The site on this target, a domain of the human collagen XXI alpha-1 chain (UniProt Q96P44), poses a problem of mixed chemistry. Acidic and basic side chains lie close together on its loops and strands, among small hydrophobic patches, so a binder must cover nonpolar surface without leaving buried charges unpaired. The binder here is a nanobody, and both chains are numbered sequentially as shown. All structures and binding effects are computed estimates that await experimental confirmation.

Target: GFDILLGLDVNKKVKKRIQLSPKKIKGYEVTSKVDLSELTSNVFPEGLPPSYVFVSTQRFKVKKIWDLWRILTIDGRPQIAVTLNGVDKILLFTTTSVINGSQVVTFANPQVKTLFDEGWHQIRLLVTEQDVTLYIDDQQIENKPLHPVLGILINGQTQIGKYSGKEETVQFDVQKLRIYCDP

Starting nanobody: EVQLVESGGGVVQPGGSLRLSCAASGFTFSDYALYWYRQAAGIERELIASIYSGGSTNYVDSVKGRFTISRDNSENTMYLQMNSLRAEDTGLYYCARVEYTYTGSTYTYFDYWGQGTLVTVSS

The two are predicted to dock like this:
């Protein structure tokens, strides 16, 4: 697996910590002054397999559209993105596609609105070659089909916590951001 | 209004150096990645270098080790230092800001360009 927080040196870049439980589980308070970006080749030197699991645990107050995680091409276009749309309270998943290079899957089930209640929530996306399944707090919410994917280009940037289309960092708290490849 | 203005182009001998500038206005400079593209006659524009708000950079292989992109957020200016210039580097050099936003089930891209500055490398 890949620890995206480790891959982006979050422990060095983010000074503010959050005590998450009576035990010593740490979280990070990400402020707008922090830049959580890294060359994709440093984080995913062999790219991503067509099947993987994305897992994140976060809380946020943002009401705009922002990318929790994104992998950009060298010219700044999203190849993969997990986008939280605070305007409509929906989740968007962007990935590669043999058709037109990319595809966007919209998760608009009413249960998705729970993510926007300013509390801690776990997002899990189970990505296969044929579909993607969204889980929130260990409950399966929705399964949606995918067109066949392409591999990612690793010559751009991998980023977390950015407003969509911008380099401005979103204020949010994060405990976990991981990719699990191949079971 | 978004404005990007390139300067610093000129005529130089092979092996020489030039420094290009891109002065930006009309937006919060530090909120955006910025890009240098170039265009030779009869060819599509090609990306050559990118710089992100935190200072991370990417380069295409043809310019690695010879060109250096940088930015000064306090001056709203991006730079391209070009060393060891070759005849193949001749072209019109543009700075760009690329933006995307979600619309329906896809992203819409907005490219903002300067007018370009001409670099001629002649022996």
């Amino acid at each position: 697996g890949f620890d995206i927080l480790l891959g982006l040196d979050v422990n060095k870049k983010v000074k503010k910590r959050i005590q998450l439980s009576p035990k010593k589980i740490k979280g990070y308070e990400v402020t707008s002054k922090v830049d959580l970006s890294e060359l994709t080749s440093n984080v995913f030197p062999e790219g991503l397999p067509p099947s993987y699991v994305f897992v994140s645990t976060q809380r946020f107050k943002v009401k705009k559209i922002w990318d929790l995680w994104r992998i950009l091409t060298i010219d700044g276009r999203p190849q993969i993105a997990v986008t939280l749309n605070g305007v409509d309270k929906i989740l968007l998943f962007t990935t590669t596609s043999v058709i037109n290079g990319s595809q966007v899957v919209t998760f608009a089930n009413p249960q998705v609105k729970t993510l926007f209640d300013e509390g801690w929530h776990q997002i899990r996306l189970l990505v296969t070659e044929q579909d993607v399944t969204l889980y929130i707090d260990d409950q399966q919410i929705e399964n949606k089909p995918l067109h066949p994917v392409l591999g990612i280009l690793i010559n751009g940037q991998t980023q977390i916590g950015k407003y969509s289309g911008k380099e401005e960092t979103v204020q949010f708290d994060v405990q976990k951001l991981r990719i699990y490849c191949d079971p | 209004e978004v404005q990007l203005v390139e300067s610093g182009g000129g005529v130089v001998q092979p092996g020489g150096s030039l420094r290009l500038s891109c002065a930006a206005s009309g937006f919060t400079f530090s909120d955006y990645a910025l890009y240098w593209y170039r265009q030779a006659a009869g060819i599509e524009r090609e990306l050559i270098a990118s710089i992100y708000s935190g200072g991370s950079t990417n380069y295409v292989d043809s310019v690695k080790g010879r060109f250096t992109i940088s930015r000064d957020n306090s001056e709203n200016t991006m730079y391209l230092q070009m060393n060891s210039l070759r005849a193949e580097d001749t072209g019109l050099y543009y700075c760009a800001r690329v933006e995307y936003t979600y619309t329906g089930s896809t992203y819409t891209y907005f490219d903002y360009w300067g007018q370009g500055t001409l670099v001629t490398v002649s022996s």

Each mutant is built on and compared with the reference, the best design so far, initially the starting nanobody.

## Mutant 1: positions 104 and 105

CDR3 receives serine in place of Gly104, which has no steady target contact, and glycine in place of Ser105, which grazes target Val104. In the predictions, it seems that the pair is inconsequential for binding. Contacts at both positions are unchanged, probably explaining the result, and the reference stays.

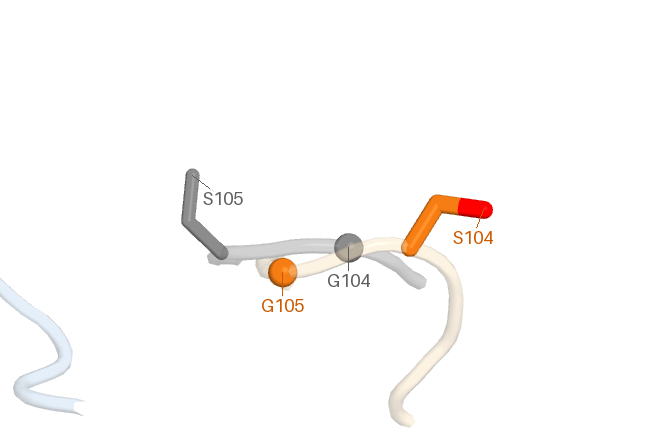
Serine in place of Gly104 and glycine in place of Ser105, with old side chains gray and new ones orange; target residues, blue in close-ups, are too distant to appear here. Throughout, dashed lines are the polar contacts of just the one model drawn; the description keeps to bonds found in a majority of the models.

## Mutant 2: positions 33, 104 and 105

The same two mutations accompany histidine in place of Ala33, a CDR1 residue resting against target Glu167. The predicted outcome is a far looser binder, and the mutant is dropped. No reliable binding pose emerges. Because the CDR3 pair alone is neutral, histidine is the likely cause, perhaps because its ring cannot fit where a methyl group sits.

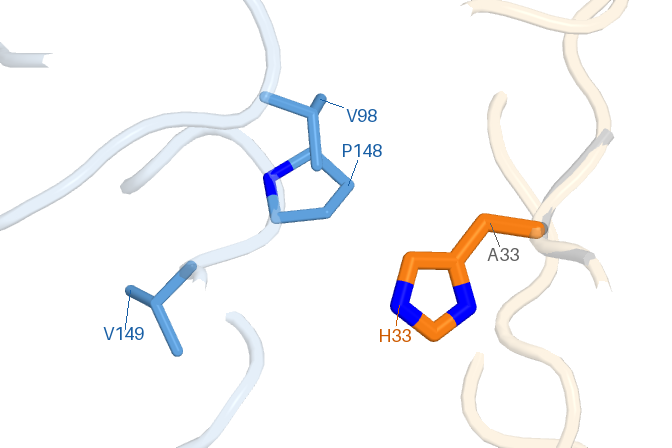
Histidine in place of Ala33, with the old binder overlaid on the new pose and target Val98, Pro148 and Val149 drawn.

## Mutant 3: positions 54 and 98

This mutant has serine in place of Gly54, whose CDR2 backbone hydrogen-bonds to target Asp35, and lysine in place of Val98, a CDR3 residue brushing target Asp75 and Gly165. The combination is computed to be neutral for binding and is not kept. Ser54 hydrogen-bonds to target Asp35, and Lys98 forms a salt bridge with target Asp75. That gain may be offset by the lysine's proximity to positively charged target Arg77 and the loss of hydrogen bonds from binder Asn58.

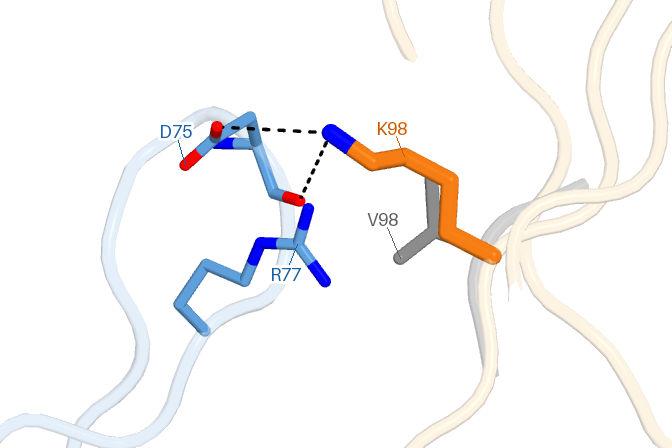
Lysine in place of Val98, beside target Asp75 and Arg77.

## Mutant 4: positions 31 and 104

The mutations are serine in place of Asp31 and lysine in place of Gly104. In CDR1, Asp31 pairs its backbone with that of target Glu167 and lies near the like-charged target Glu168, while Gly104 has no steady partner. The variant probably binds worse, as modelled, and is set aside. Ser31 keeps the backbone bond and rests against target Glu168, and the Lys104 backbone bonds to target Thr106. These contacts do not explain the apparent decline.

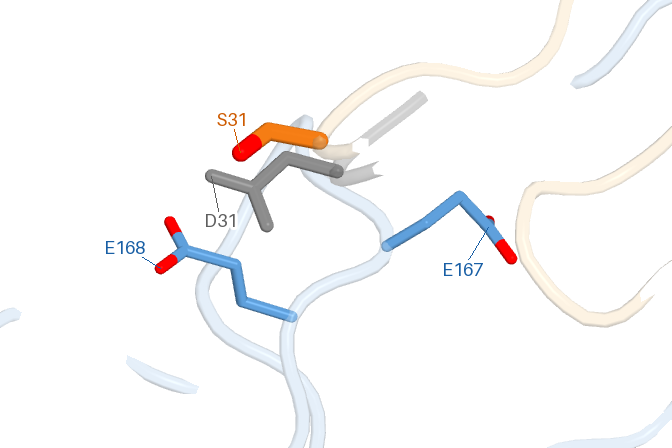
Serine in place of Asp31, beside target Glu167 and Glu168.

## Mutant 5: positions 33, 54, 56, 98 and 109

This mutant combines serine in place of Ala33, serine in place of Gly54, tyrosine in place of Ser56, lysine in place of Val98 and threonine in place of Tyr109. Ala33, Gly54 and Tyr109 contact target Glu167, Asp35 and Arg77, respectively. Ser56 only grazes target Gln157, as Val98 does target Asp75 and Gly165. It seems from the predictions that this set, placed in the reference, is favorable to binding, and the mutant becomes the new reference.

Ser33 hydrogen-bonds to target Glu167, and Ser54 to target Gln157. Tyr56 extends from CDR2 across target Glu38 and Leu39, hydrogen-bonding to the glutamate. Lys98 forms a salt bridge with target Asp75, and Thr109 maintains CDR3 packing against target Arg77. Added hydroxyls and a positive charge plausibly suit these acidic patches, though no single mutation can be credited.

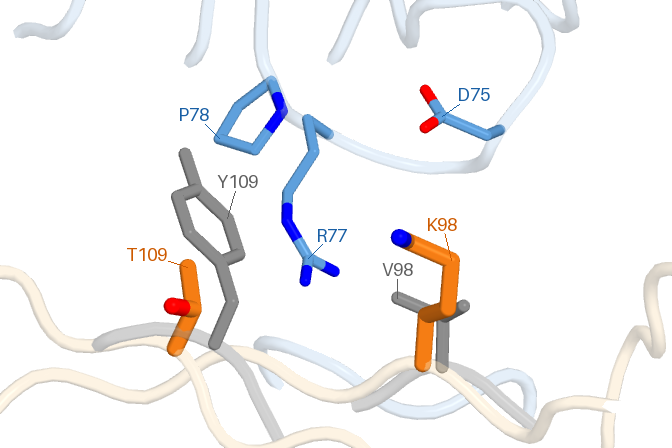
Lysine in place of Val98 and threonine in place of Tyr109, with target Asp75, Arg77 and Pro78.

## Mutant 6: positions 31 and 99

Asparagine in place of Asp31 accompanies arginine in place of Glu99. Asp31 now only skims target Glu167, and Glu99, in CDR3, lightly touches target Arg77, Gly165 and Lys166. The binder is expected to be on par with the reference, which stands. Asn31 remains peripheral. The Arg99 backbone bonds to target Arg77, but repulsion from target Lys166 may cancel any benefit.

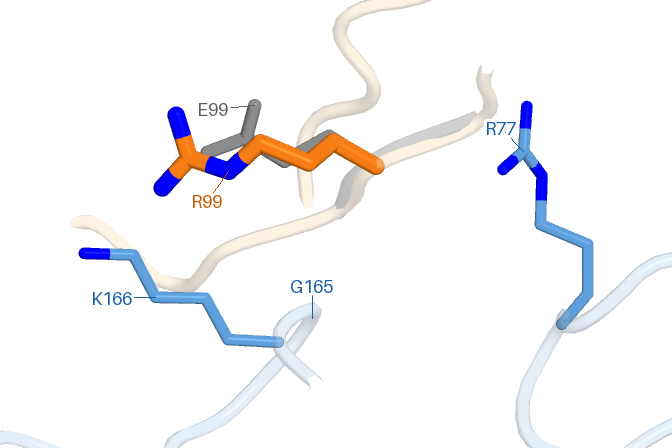
Arginine in place of Glu99, with target Arg77, Gly165 and Lys166.

## Mutant 7: position 31

Serine in place of Asp31 alters the same marginal contact with target Glu167. The mutation is predicted to be neutral and is not retained. Ser31 makes equally little contact, which may explain the result, although neighbouring binder Tyr32 gains contacts with target Lys166, Glu167 and Glu168.

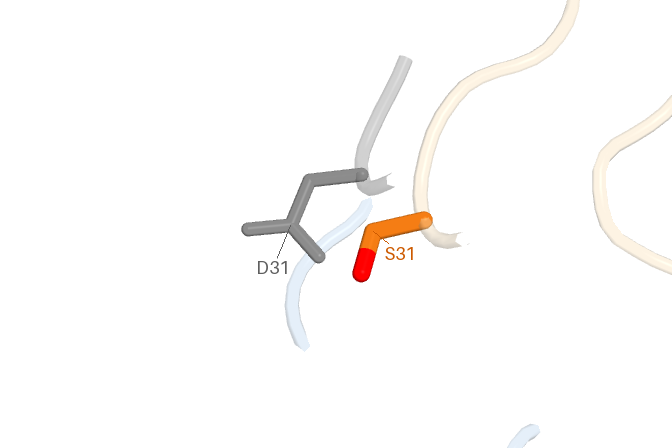
Serine in place of Asp31, with no target residue near enough to draw.

## Mutant 8: position 105

Glycine in place of Ser105 removes a side chain that now lies against target Thr106. The modelled variant binds about equally, leaving the reference unchanged. Gly105 only brushes target Val104 and Thr106, suggesting that the serine's packing contributes little.

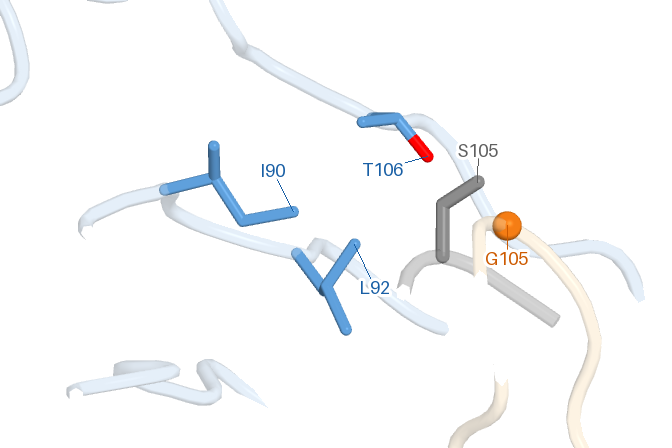
Glycine in place of Ser105, with target Ile90, Leu92 and Thr106.

## Mutant 9: position 103

Valine in place of Thr103 changes a CDR3 residue with no persistent target contact. The mutation seems inconsequential for computed binding and is not carried forward. Val103 also lacks a partner, so exchanging a hydroxyl for a methyl probably matters little, despite some lost hydrogen bonds in CDR2.

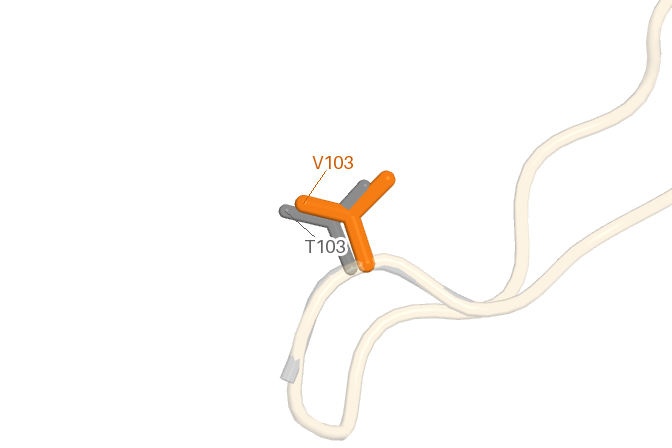
Valine in place of Thr103, with no target residue within drawing range.

## Mutant 10: position 58

CDR2 receives tryptophan in place of Asn58, which contacts target Ile74 and hydrogen-bonds to the backbone of target Asn155. The predicted outcome is a tighter binder, which becomes the reference. Trp58 gives up the hydrogen bond but still lies against target Ile74. Its broad aromatic ring probably covers that hydrophobic side chain better than a small amide can.

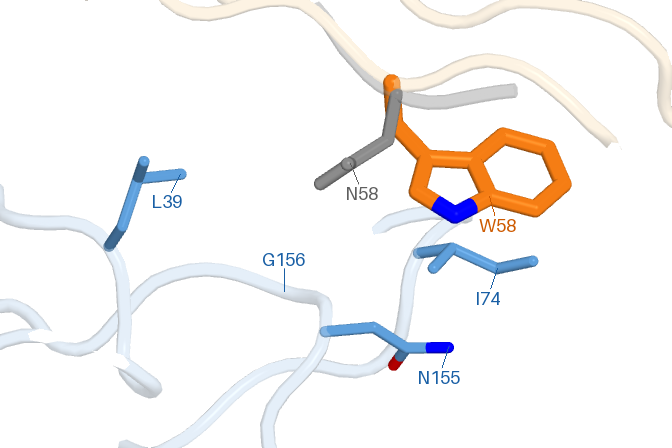
Tryptophan in place of Asn58, with target Leu39, Ile74, Asn155 and Gly156.

## Mutant 11: position 31

Serine in place of Asp31 is now tested in the Trp58 reference, where the aspartate again shares a backbone hydrogen bond with target Glu167 and sits near target Glu168. The mutation is neutral for predicted binding, and the reference holds. Ser31 loses that bond, while binder Tyr32 gains hydrogen bonds to both glutamate residues. Those gains and relief of charge repulsion may simply balance the lost contacts.

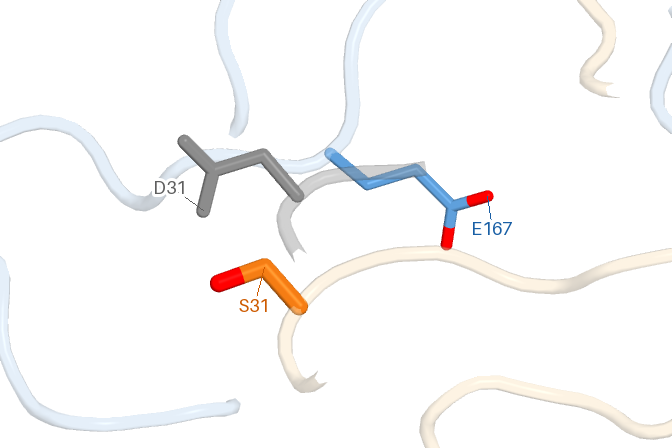
Serine in place of Asp31, beside target Glu167.

## Mutant 12: position 100

CDR3 takes leucine in place of Tyr100. The tyrosine hydrogen-bonds to target Asp67, Arg70 and the Gly165 backbone, and nestles against target Pro78, Ser164 and Gly165. The variant is expected to bind far worse and is discarded. It cannot be placed on the target with confidence. Leucine lacks both the hydroxyl and the flat ring, so the mutation probably removes a central anchor.

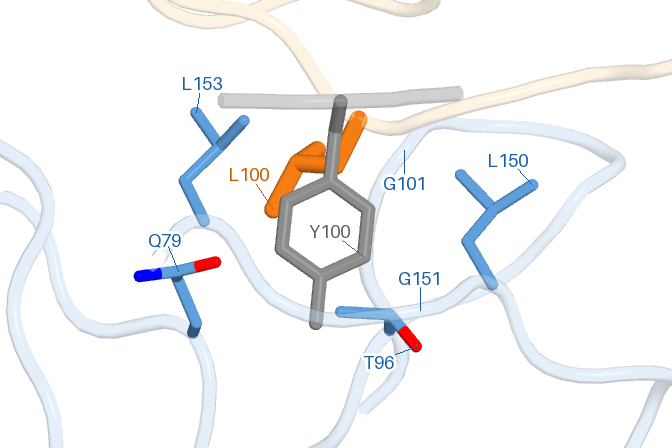
Leucine in place of Tyr100, with the old binder overlaid on the new pose and target Gln79, Thr96, Gly101, Leu150, Gly151 and Leu153 drawn.

## Mutant 13: positions 31, 50 and 58

Serine in place of Asp31 joins alanine in place of Ser50 and tyrosine in place of Trp58. Asp31 pairs with the backbone of target Glu167. In CDR2, Ser50 hydrogen-bonds to the backbone of target Ile74, the residue that Trp58 covers. Together the mutations seem favorable to modelled binding, and all are carried forward.

Tyr58 keeps the packing against target Ile74, whereas Ser31 and Ala50 make only glancing contact. Binder Tyr32 engages target Glu167 and Glu168, but it also does so in the neutral mutant 11. The gain therefore probably involves Ala50, Tyr58 or their combination with Ser31, although the contacts offer no clear mechanism.

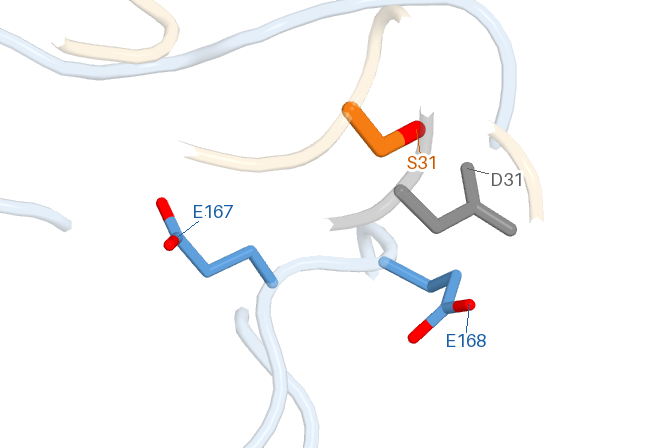
Serine in place of Asp31, with target Glu167 and Glu168.

## Mutant 14: position 107

Methionine in place of Tyr107 removes a CDR3 ring lying against target Arg77 and Pro78. The computed outcome is a looser binder, so the reference stays. Met107 retains contact with the proline but not the arginine. A flexible thioether is probably a poorer partner than an aromatic face for this pair.

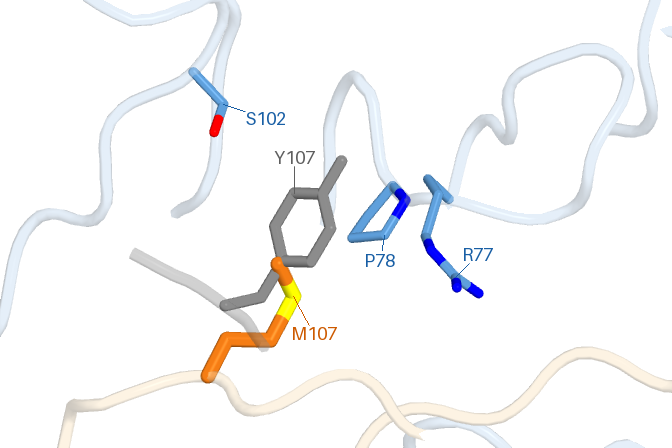
Methionine in place of Tyr107, with target Arg77, Pro78 and Ser102.

## The resulting design

Mutant 13 is the best design overall and is predicted to bind far better than the starting nanobody.

Final nanobody: EVQLVESGGGVVQPGGSLRLSCAASGFTFSSYSLYWYRQAAGIERELIAAIYSSGYTYYVDSVKGRFTISRDNSENTMYLQMNSLRAEDTGLYYCARKEYTYTGSTYTTFDYWGQGTLVTVSS

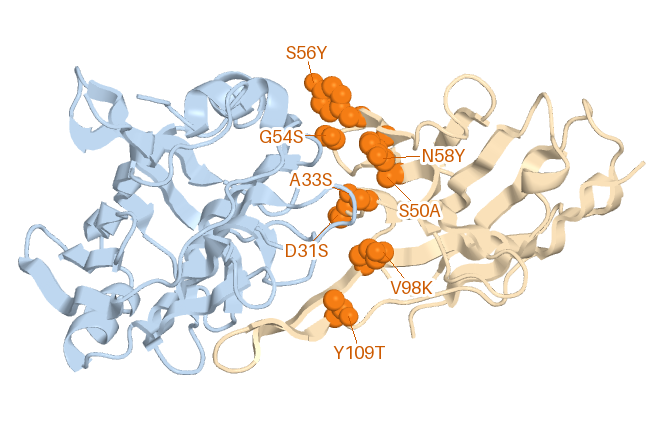
The final complex, with the target pale blue, the binder pale orange and side chains that differ from the start as orange spheres.

The predictions favor an interface carried by aromatic side chains. In CDR3, Tyr100 combines packing with hydrogen bonds to target Asp67 and Arg70, and Tyr107 covers target Arg77 and Pro78. In CDR2, tryptophan or tyrosine at position 58 suits target Ile74. Binder Tyr32, Tyr52, Tyr56 and Tyr102 extend this surface, although their individual contributions are untested.

Around these rings, the favored design places small hydrogen-bonding residues at binder positions 33, 53 and 54. It also matches charges, pairing binder Lys98, Glu99 and Asp111 with target Asp75, Lys166 and Arg77, respectively. Binder positions 31 and 103 to 105 tolerate modest changes, though serine at 31 combined with lysine at 104 is probably unfavorable. Above all, the predictions argue against a bulky residue such as histidine at binder position 33, and against exchanging Tyr100 or Tyr107 for nonaromatic hydrophobic side chains.